# Remodelling a minibinder against a Bacteroidota lipoprotein

The target was a lipoprotein from Bacteroidota, or possibly one domain of it. Its binding site spanned helices, strands and loops, mixing hydrophobic and charged side chains.

Target sequence: MNNINKTIMFFLSFVLFSCNENLSLNEKDVIKYDYLKPFLISNKTDFEGKHNIDTEDFEFSYEVVNTKRVLNEIDEKAKRESWHKRNLNTNTISYSKEIEIFKSELSLVVVNIKILENDNRIYFEIK

Starting 81-residue minibinder: DKFSLTLLSLNIEYRVLPDGNRLYTFTFRVRDQHGRVFVLEHDEVVPPSATDADILDRAAFLEQEARRHMLKRHEAEQAAQ

Computed backbone of the complex, before any changes:
């Protein structure tokens, strides 16, 4: 059993010449957030996302064939992953979870889901 | 207070696990607008097929998460004042 410990020290200097407060995100960018998997169902189309680099808030949305069926699927998966559900109003469902990405540091993540009547698009706001 | 965060260092280490996967530890040392230093550590099991580029992509993602974490902490501190 060989344990190899490699220490890589470097200064990451990213020169960002972005003049845009919001960066467009595709699904591959959002998939990197492992804790968001319950909200990224497989049968979706026309994924759109954006990330505000000044506030670190981001949002995404996608279209589905049956919004009621997809919302039930999301709810089952979110419950399985221990998200706490709260109905904020008729059009907004909120899921919250404490996430430990960094050791000994809990972060509250809130996913707000907005549903518009007669709309096949589901909107997610990540706080 | 205006939020500001400086990355002082990023240390990336790994050890090989019995199943051949690697346990990576990412350690960020950051300094806030008040000069306070925080150490943020993340462990992640990674398959041996992962390239250095894959690890640097994860590091970039984790840096964004570190900034998000520290910004949320700053906002909570401001609300408590």
């Amino acid at each position: 059993m060989n344990n190899i410990n490699k220490t890589i020290m470097f200064f990451l200097s990213f020169v960002l010449f972005s003049c845009n407060e919001n960066l467009s995100l595709n699904e591959k960018d959002v998939i990197k957030y492992d804790y968001l998997k319950p909200f990224l169902i497989s049968n979706k189309t026309d994924f759109e996302g954006k990330h505000n680099i000044d506030t670190e808030d981001f949002e995404f949305s996608y279209e589905v064939v049956n919004t009621k069926r997809v919302l039930n699927e999301i709810d089952e998966k979110a419950k399985r992953e221990s998200w706490h559900k709260r109905n904020l109003n008729t059009n907004t469902i909120s899921y919250s979870k404490e996430i430990e990405i960094f050791k000994s540091e809990l972060s509250l993540v809130v996913v707000n889901i907005k549903i518009l009547e007669n709309d096949n698009r589901i909107y997610f706001e990540i706080k | 207070d205006k939020f500001s965060l400086t990355l002082l260092s990023l240390n990336i280490e790994y050890r090989v696990l019995p199943d051949g996967n690697r346990l990576y530890t990412f350690t960020f040392r950051v300094r806030d607008q008040h000069g306070r230093v925080f150490v943020l550590e993340h462990d992640e099991v990674v398959p041996p097929s992962a390239t250095d580029a894959d690890i640097l992509d994860r590091a970039a993602f984790l840096e964004q998460e570190a900034r998000r974490h520290m910004l949320k902490r700053h906002e909570a501190e401001q609300a408590a004042q």

All structures and binding changes were computed, not measured at the bench. Each mutant was made from the best design so far, called the template, and compared with it.

## 1. E13D, D43S and R68E

Binder Glu13 touched target Thr7, Asp43 formed a salt bridge with target Lys103, and Arg68 hydrogen-bonded to the target backbone at Glu56 and Lys127. For this mutant, predicted binding strength shrank sharply, and the template stayed. No reliable pose emerged. Glu68 may have repelled the target's acidic Glu56 and Asp57, though no swap was isolated.

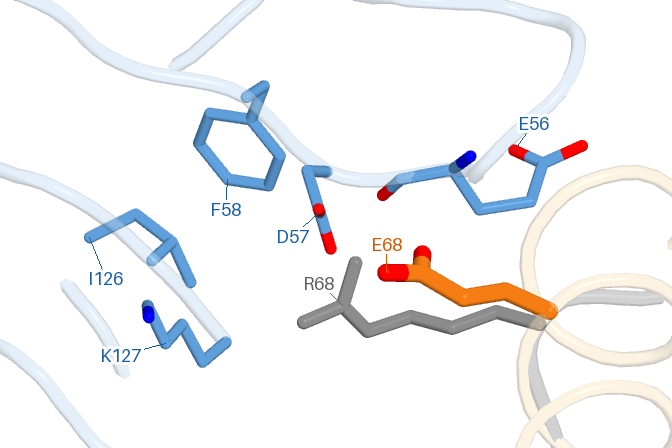
R68E laid onto the earlier pose near target Glu56, Asp57 and Lys127, with the old side chain gray, the new one orange and target residues blue. The close-ups each come from a single predicted structure, whose polar contacts are dashed; a bond that most other predictions lack is treated as absent in the text.

## 2. H69F

His69, on the binder's helix, hydrogen-bonded to target Glu105 and Ser107. The swap's predicted effect was neutral, so it was not kept. Phe69 rested against Glu105, perhaps making up for the lost bonds through packing.

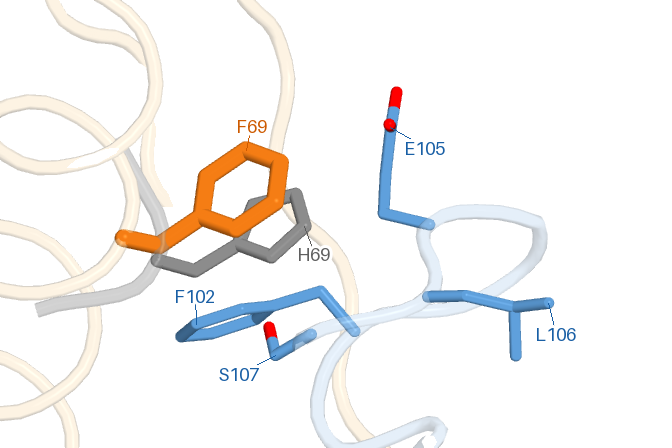
H69F beside target Phe102, Glu105 and Ser107.

## 3. Y14F, R58K and R68K

Binder Tyr14 lay against target Lys6, while both helical arginines hydrogen-bonded to the target backbone, Arg58 at Lys32. This mutant was predicted to bind less tightly than the template and was dropped. The pose moved, Phe14 only grazed Lys6, and neither lysine kept the backbone bonds, which may have needed arginine's reach and multiple donors.

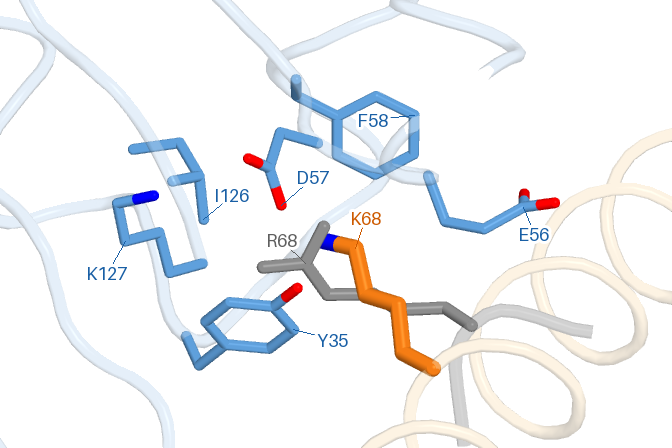
R68K near target Glu56, Asp57 and Lys127.

## 4. L40I and K72N

Leu40, on the binder's third strand, contacted target Phe102 and Glu105, and helical Lys72 paired with target Asp57. Modelled binding strength fell steeply, and the template stood. The mutant could not be placed reliably. Losing the salt bridge was a plausible cause, although isoleucine's different branching could have contributed.

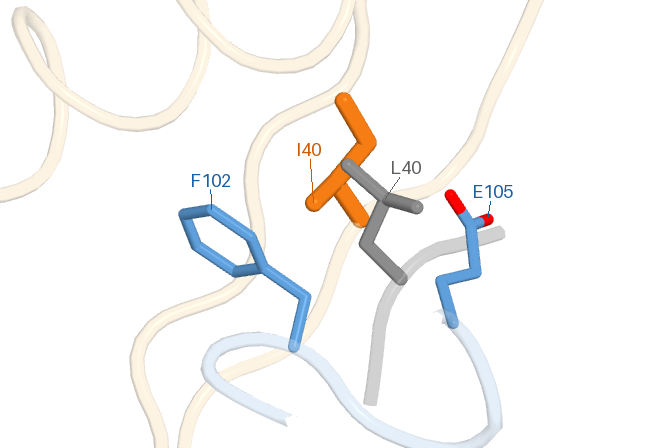
L40I with target Phe102 and Glu105.

## 5. A76R

Ala76, late in the binder's helix, had no consistent target partner. The computed effect on binding was neutral, leaving the template unchanged. Arg76 found no lasting partner either, which probably explained the result.

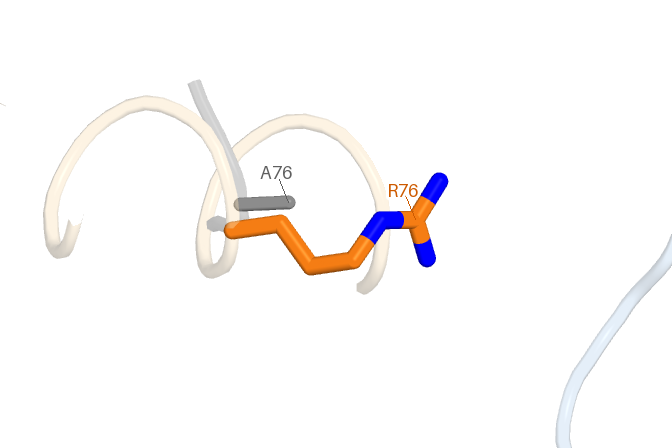
A76R, with no target residue near enough to draw.

## 6. E65L

Glu65, on the binder's helix, sat against target Tyr33, Ile101 and Phe102 and hydrogen-bonded to Tyr35. The mutant was predicted to bind far more tightly and became the template. Leu65 kept the packing without the bond, and binder Gln64 gained a hydrogen bond to Tyr33. This hydrophobic patch likely preferred leucine because burying a charge is costly.

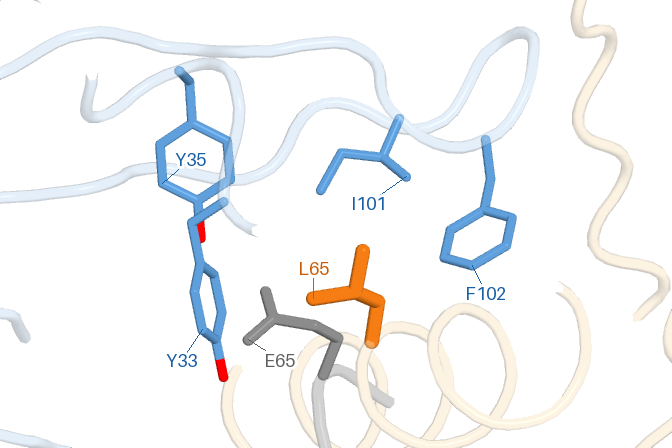
E65L among target Tyr33, Tyr35, Ile101 and Phe102.

## 7. E63Q and L65E

On the binder's helix, Glu63 touched target Leu12 and Leu65 occupied the hydrophobic patch. Predicted binding strength shrank, so both swaps were discarded. Gln63 hardly reached Leu12. Glu65 regained its bond to target Tyr35 while binder Gln64 lost its own, again suggesting that the patch favored leucine.

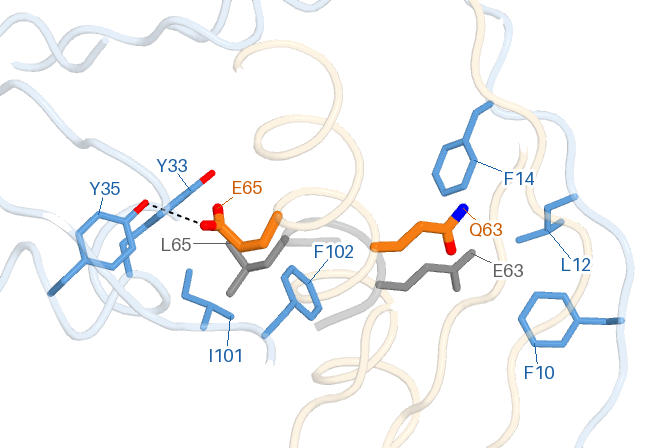
L65E and E63Q with target Leu12, Tyr33, Tyr35 and Phe102.

## 8. N11D, H69F and A76R

Binder Asn11, on the first strand, and Ala76 lacked regular contacts, while His69 still bonded to target Glu105 and Ser107. The predicted effect was an improvement, and all three swaps entered the template.

Phe69 now nestled against target Ile99, Ile101, Phe102 and Ser107. Arg76 brushed target Leu106 through Leu108, and Asp11 remained unengaged. H69F and A76R had each been neutral earlier, so Leu65 may have made the patch more welcoming to phenylalanine, but no single swap could be credited.

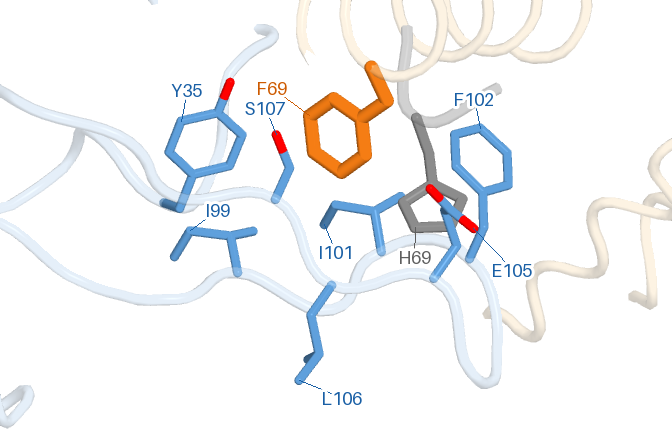
H69F among target Ile99, Ile101, Phe102 and Ser107.

## 9. L10V, R58E and Q64R

These binder positions made only light contacts: Leu10 with target Phe10 and Leu12, Arg58 with target Lys32, and Gln64 with target Tyr33 and His51. The mutant was expected to bind less tightly and was set aside. Val10 and Glu58 lost touch, Arg64 skimmed target Tyr33 and Glu56, and binder His42 stopped packing against target Ile101. Disturbance around the hydrophobic patch may have been responsible.

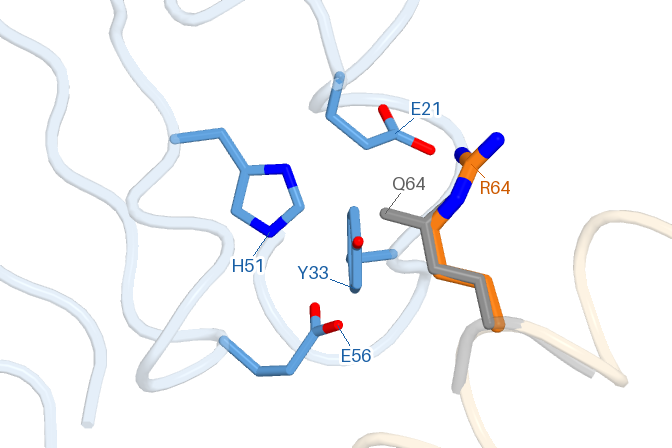
Q64R near target Tyr33, His51 and Glu56.

## 10. R15K, E41D and F69M

Binder Arg15 grazed target Ile4 and Asn5, Glu41 paired backbone to backbone with target Lys103, and Phe69 filled the patch. Computed binding strength declined, and the template was retained. In a shifted pose, Lys15 disengaged and Asp41 kept the backbone bond. Met69 met target Phe102 and Glu105 but missed Ile99 and Ile101, suggesting that a flexible chain replaced the ring poorly.

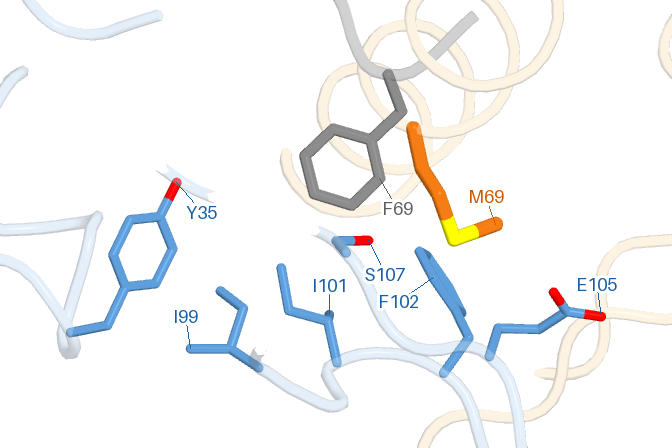
F69M near target Ile101, Phe102 and Glu105.

## 11. Y14F

Tyr14, on the binder's first strand, leaned on target Lys6. Removing its hydroxyl had a neutral predicted effect, and tyrosine stayed. Phe14 lost that contact, while binder Arg76 gained a salt bridge to target Glu105. This tolerance pointed toward the arginine swaps as the trouble in mutant 3.

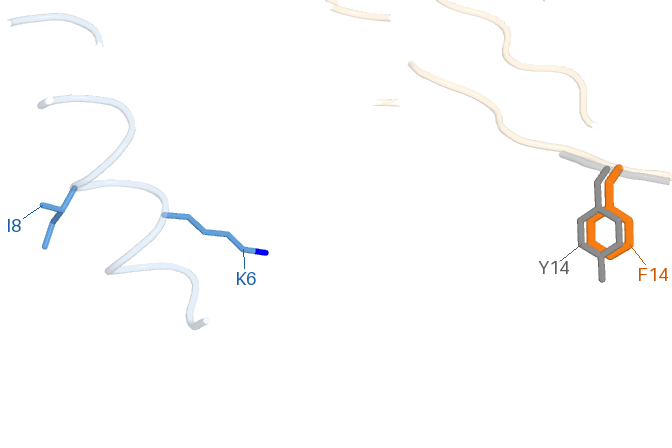
Y14F beside target Lys6 and Ile8.

## 12. L7E and A66P

Leu7, on the binder's first strand, touched target Phe14, and helical Ala66 touched target Phe102. This mutant was predicted to bind much less tightly and was rejected. Glu7 lost its contact, and the altered pose put binder Glu44 near the like-charged target Asp34. Pro66 still met Phe102, but proline lacks a backbone amide hydrogen and may have strained the helix.

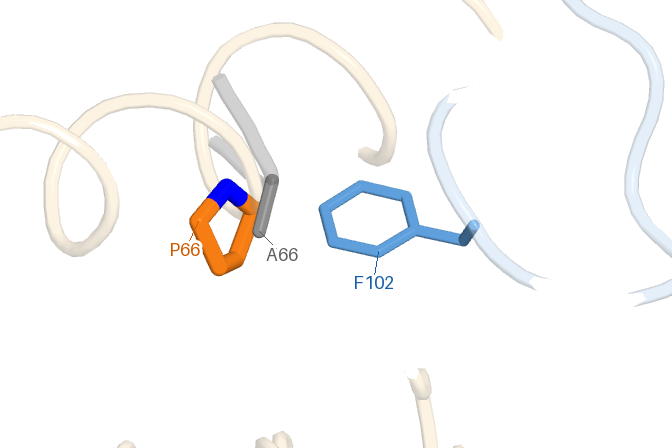
A66P beside target Phe102, with the old binder laid onto the new pose.

## 13. L40N and L71Y

Binder Leu40 contacted target Phe102 and Glu105, while helical Leu71 lay against target Thr55 and Glu56. Predicted binding strength persisted, and neither swap was adopted. As the pose moved, Asn40 retained only Phe102, and Tyr71 added a hydrogen bond to the backbone of target Asp54. Gains and losses may have cancelled. Tolerance at position 40 also cast suspicion on K72N in mutant 4.

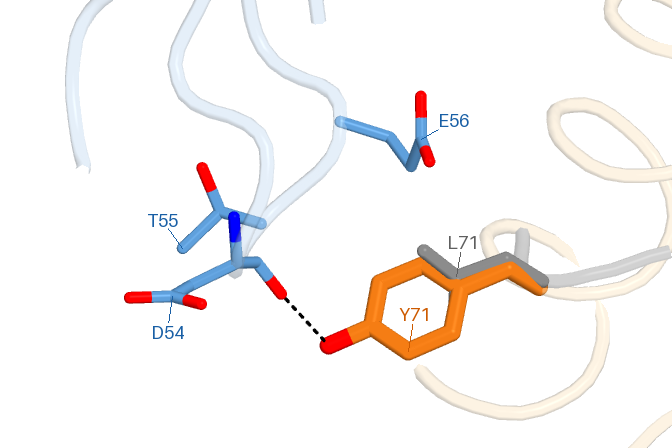
L71Y with target Asp54, Thr55 and Glu56.

## 14. F38H and H74W

Neither Phe38, on the binder's third strand, nor His74, on its helix, consistently touched the target. The modelled effect was an improvement, making this mutant the template. The new residues also stayed clear, so their contacts did not explain the gain. Elsewhere, binder Arg68, Phe69 and Arg76 gained packing with target Phe58, Tyr35 and Leu108 respectively, while other contacts lapsed, including binder Leu65 with target Phe102.

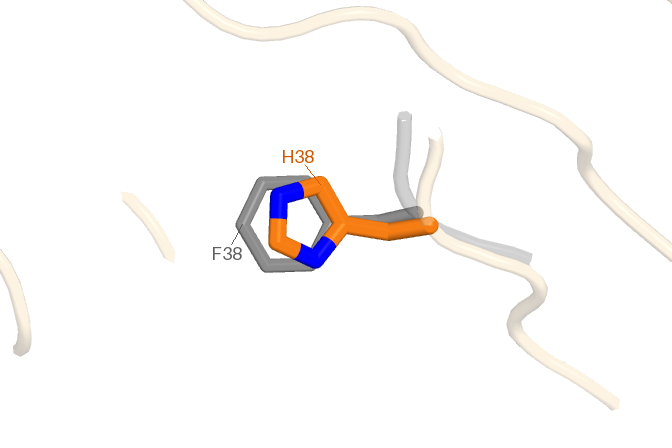
F38H, with no target residue within drawing range.

## 15. E41Q

Binder Glu41 held target Lys103 through a backbone hydrogen bond, packing and a salt bridge. The mutant was predicted to bind about as tightly as the template, which remained. Gln41 preserved only the backbone bond, implying that the charge was dispensable.

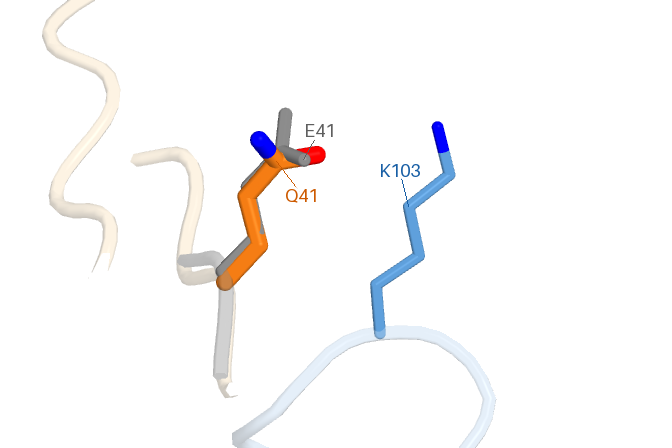
E41Q beside target Lys103.

## 16. L56M, F69I and R76F

Along the binder's helix, Leu56 had no stable contact, Phe69 touched target Tyr35, Ile101, Phe102, Ser107 and Val109, and Arg76 touched target Leu108. Predicted binding strength shrank, and the swaps were dropped. Ile69 reached only Phe102 and Ser107, while Met56 and Phe76 were unengaged. The smaller isoleucine probably underfilled the patch, though its effect was not isolated.

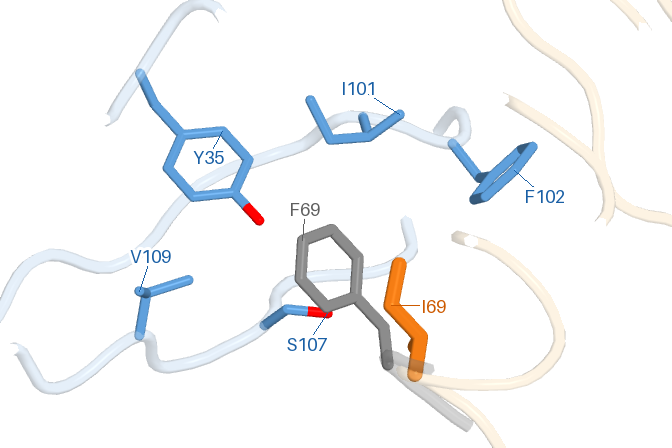
F69I among target Tyr35, Ile101, Phe102, Ser107 and Val109.

## What the target wanted from a binder

Mutant 14 was the best design, carrying N11D, F38H, E65L, H69F, H74W and A76R. It was predicted to bind far better than the start, through a confidently modelled interface.

Final sequence: DKFSLTLLSLDIEYRVLPDGNRLYTFTFRVRDQHGRVHVLEHDEVVPPSATDADILDRAAFLEQLARRFMLKRWEREQAAQ

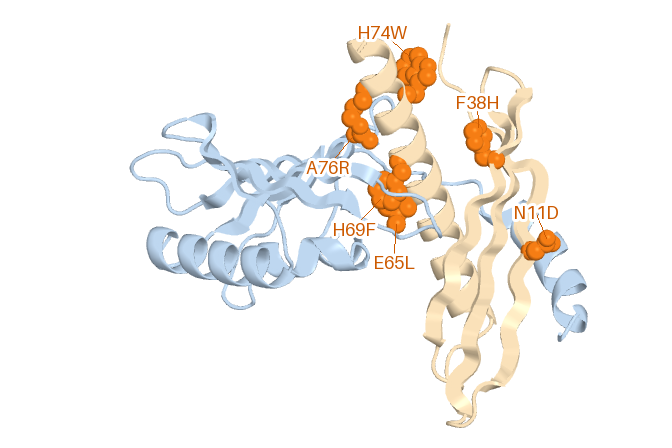
The final complex, with the target pale blue, the binder pale orange and side chains that differ from the start as orange spheres.

The predictions favored hydrophobic helix residues facing target Tyr33, Tyr35, Ile101 and Phe102. Leucine at binder position 65 had the clearest support. Alongside it, phenylalanine at 69 appeared preferable to methionine or isoleucine, although those comparisons included other swaps.

Opposite the target's acidic Glu56 and Asp57, the predictions favored retaining binder Arg68 and Lys72, again judging from combined swaps. Binder position 41 kept its backbone bond to target Lys103 without needing a charge, and positions 14, 40 and 71 tolerated some change. Binder His38 and Trp74 helped as a pair, for unclear reasons.

The predictions argued against burying a charge at binder position 65 and, less directly, against an acid at 7 or 68, losing the positive charge at 72, or placing proline within the binding helix.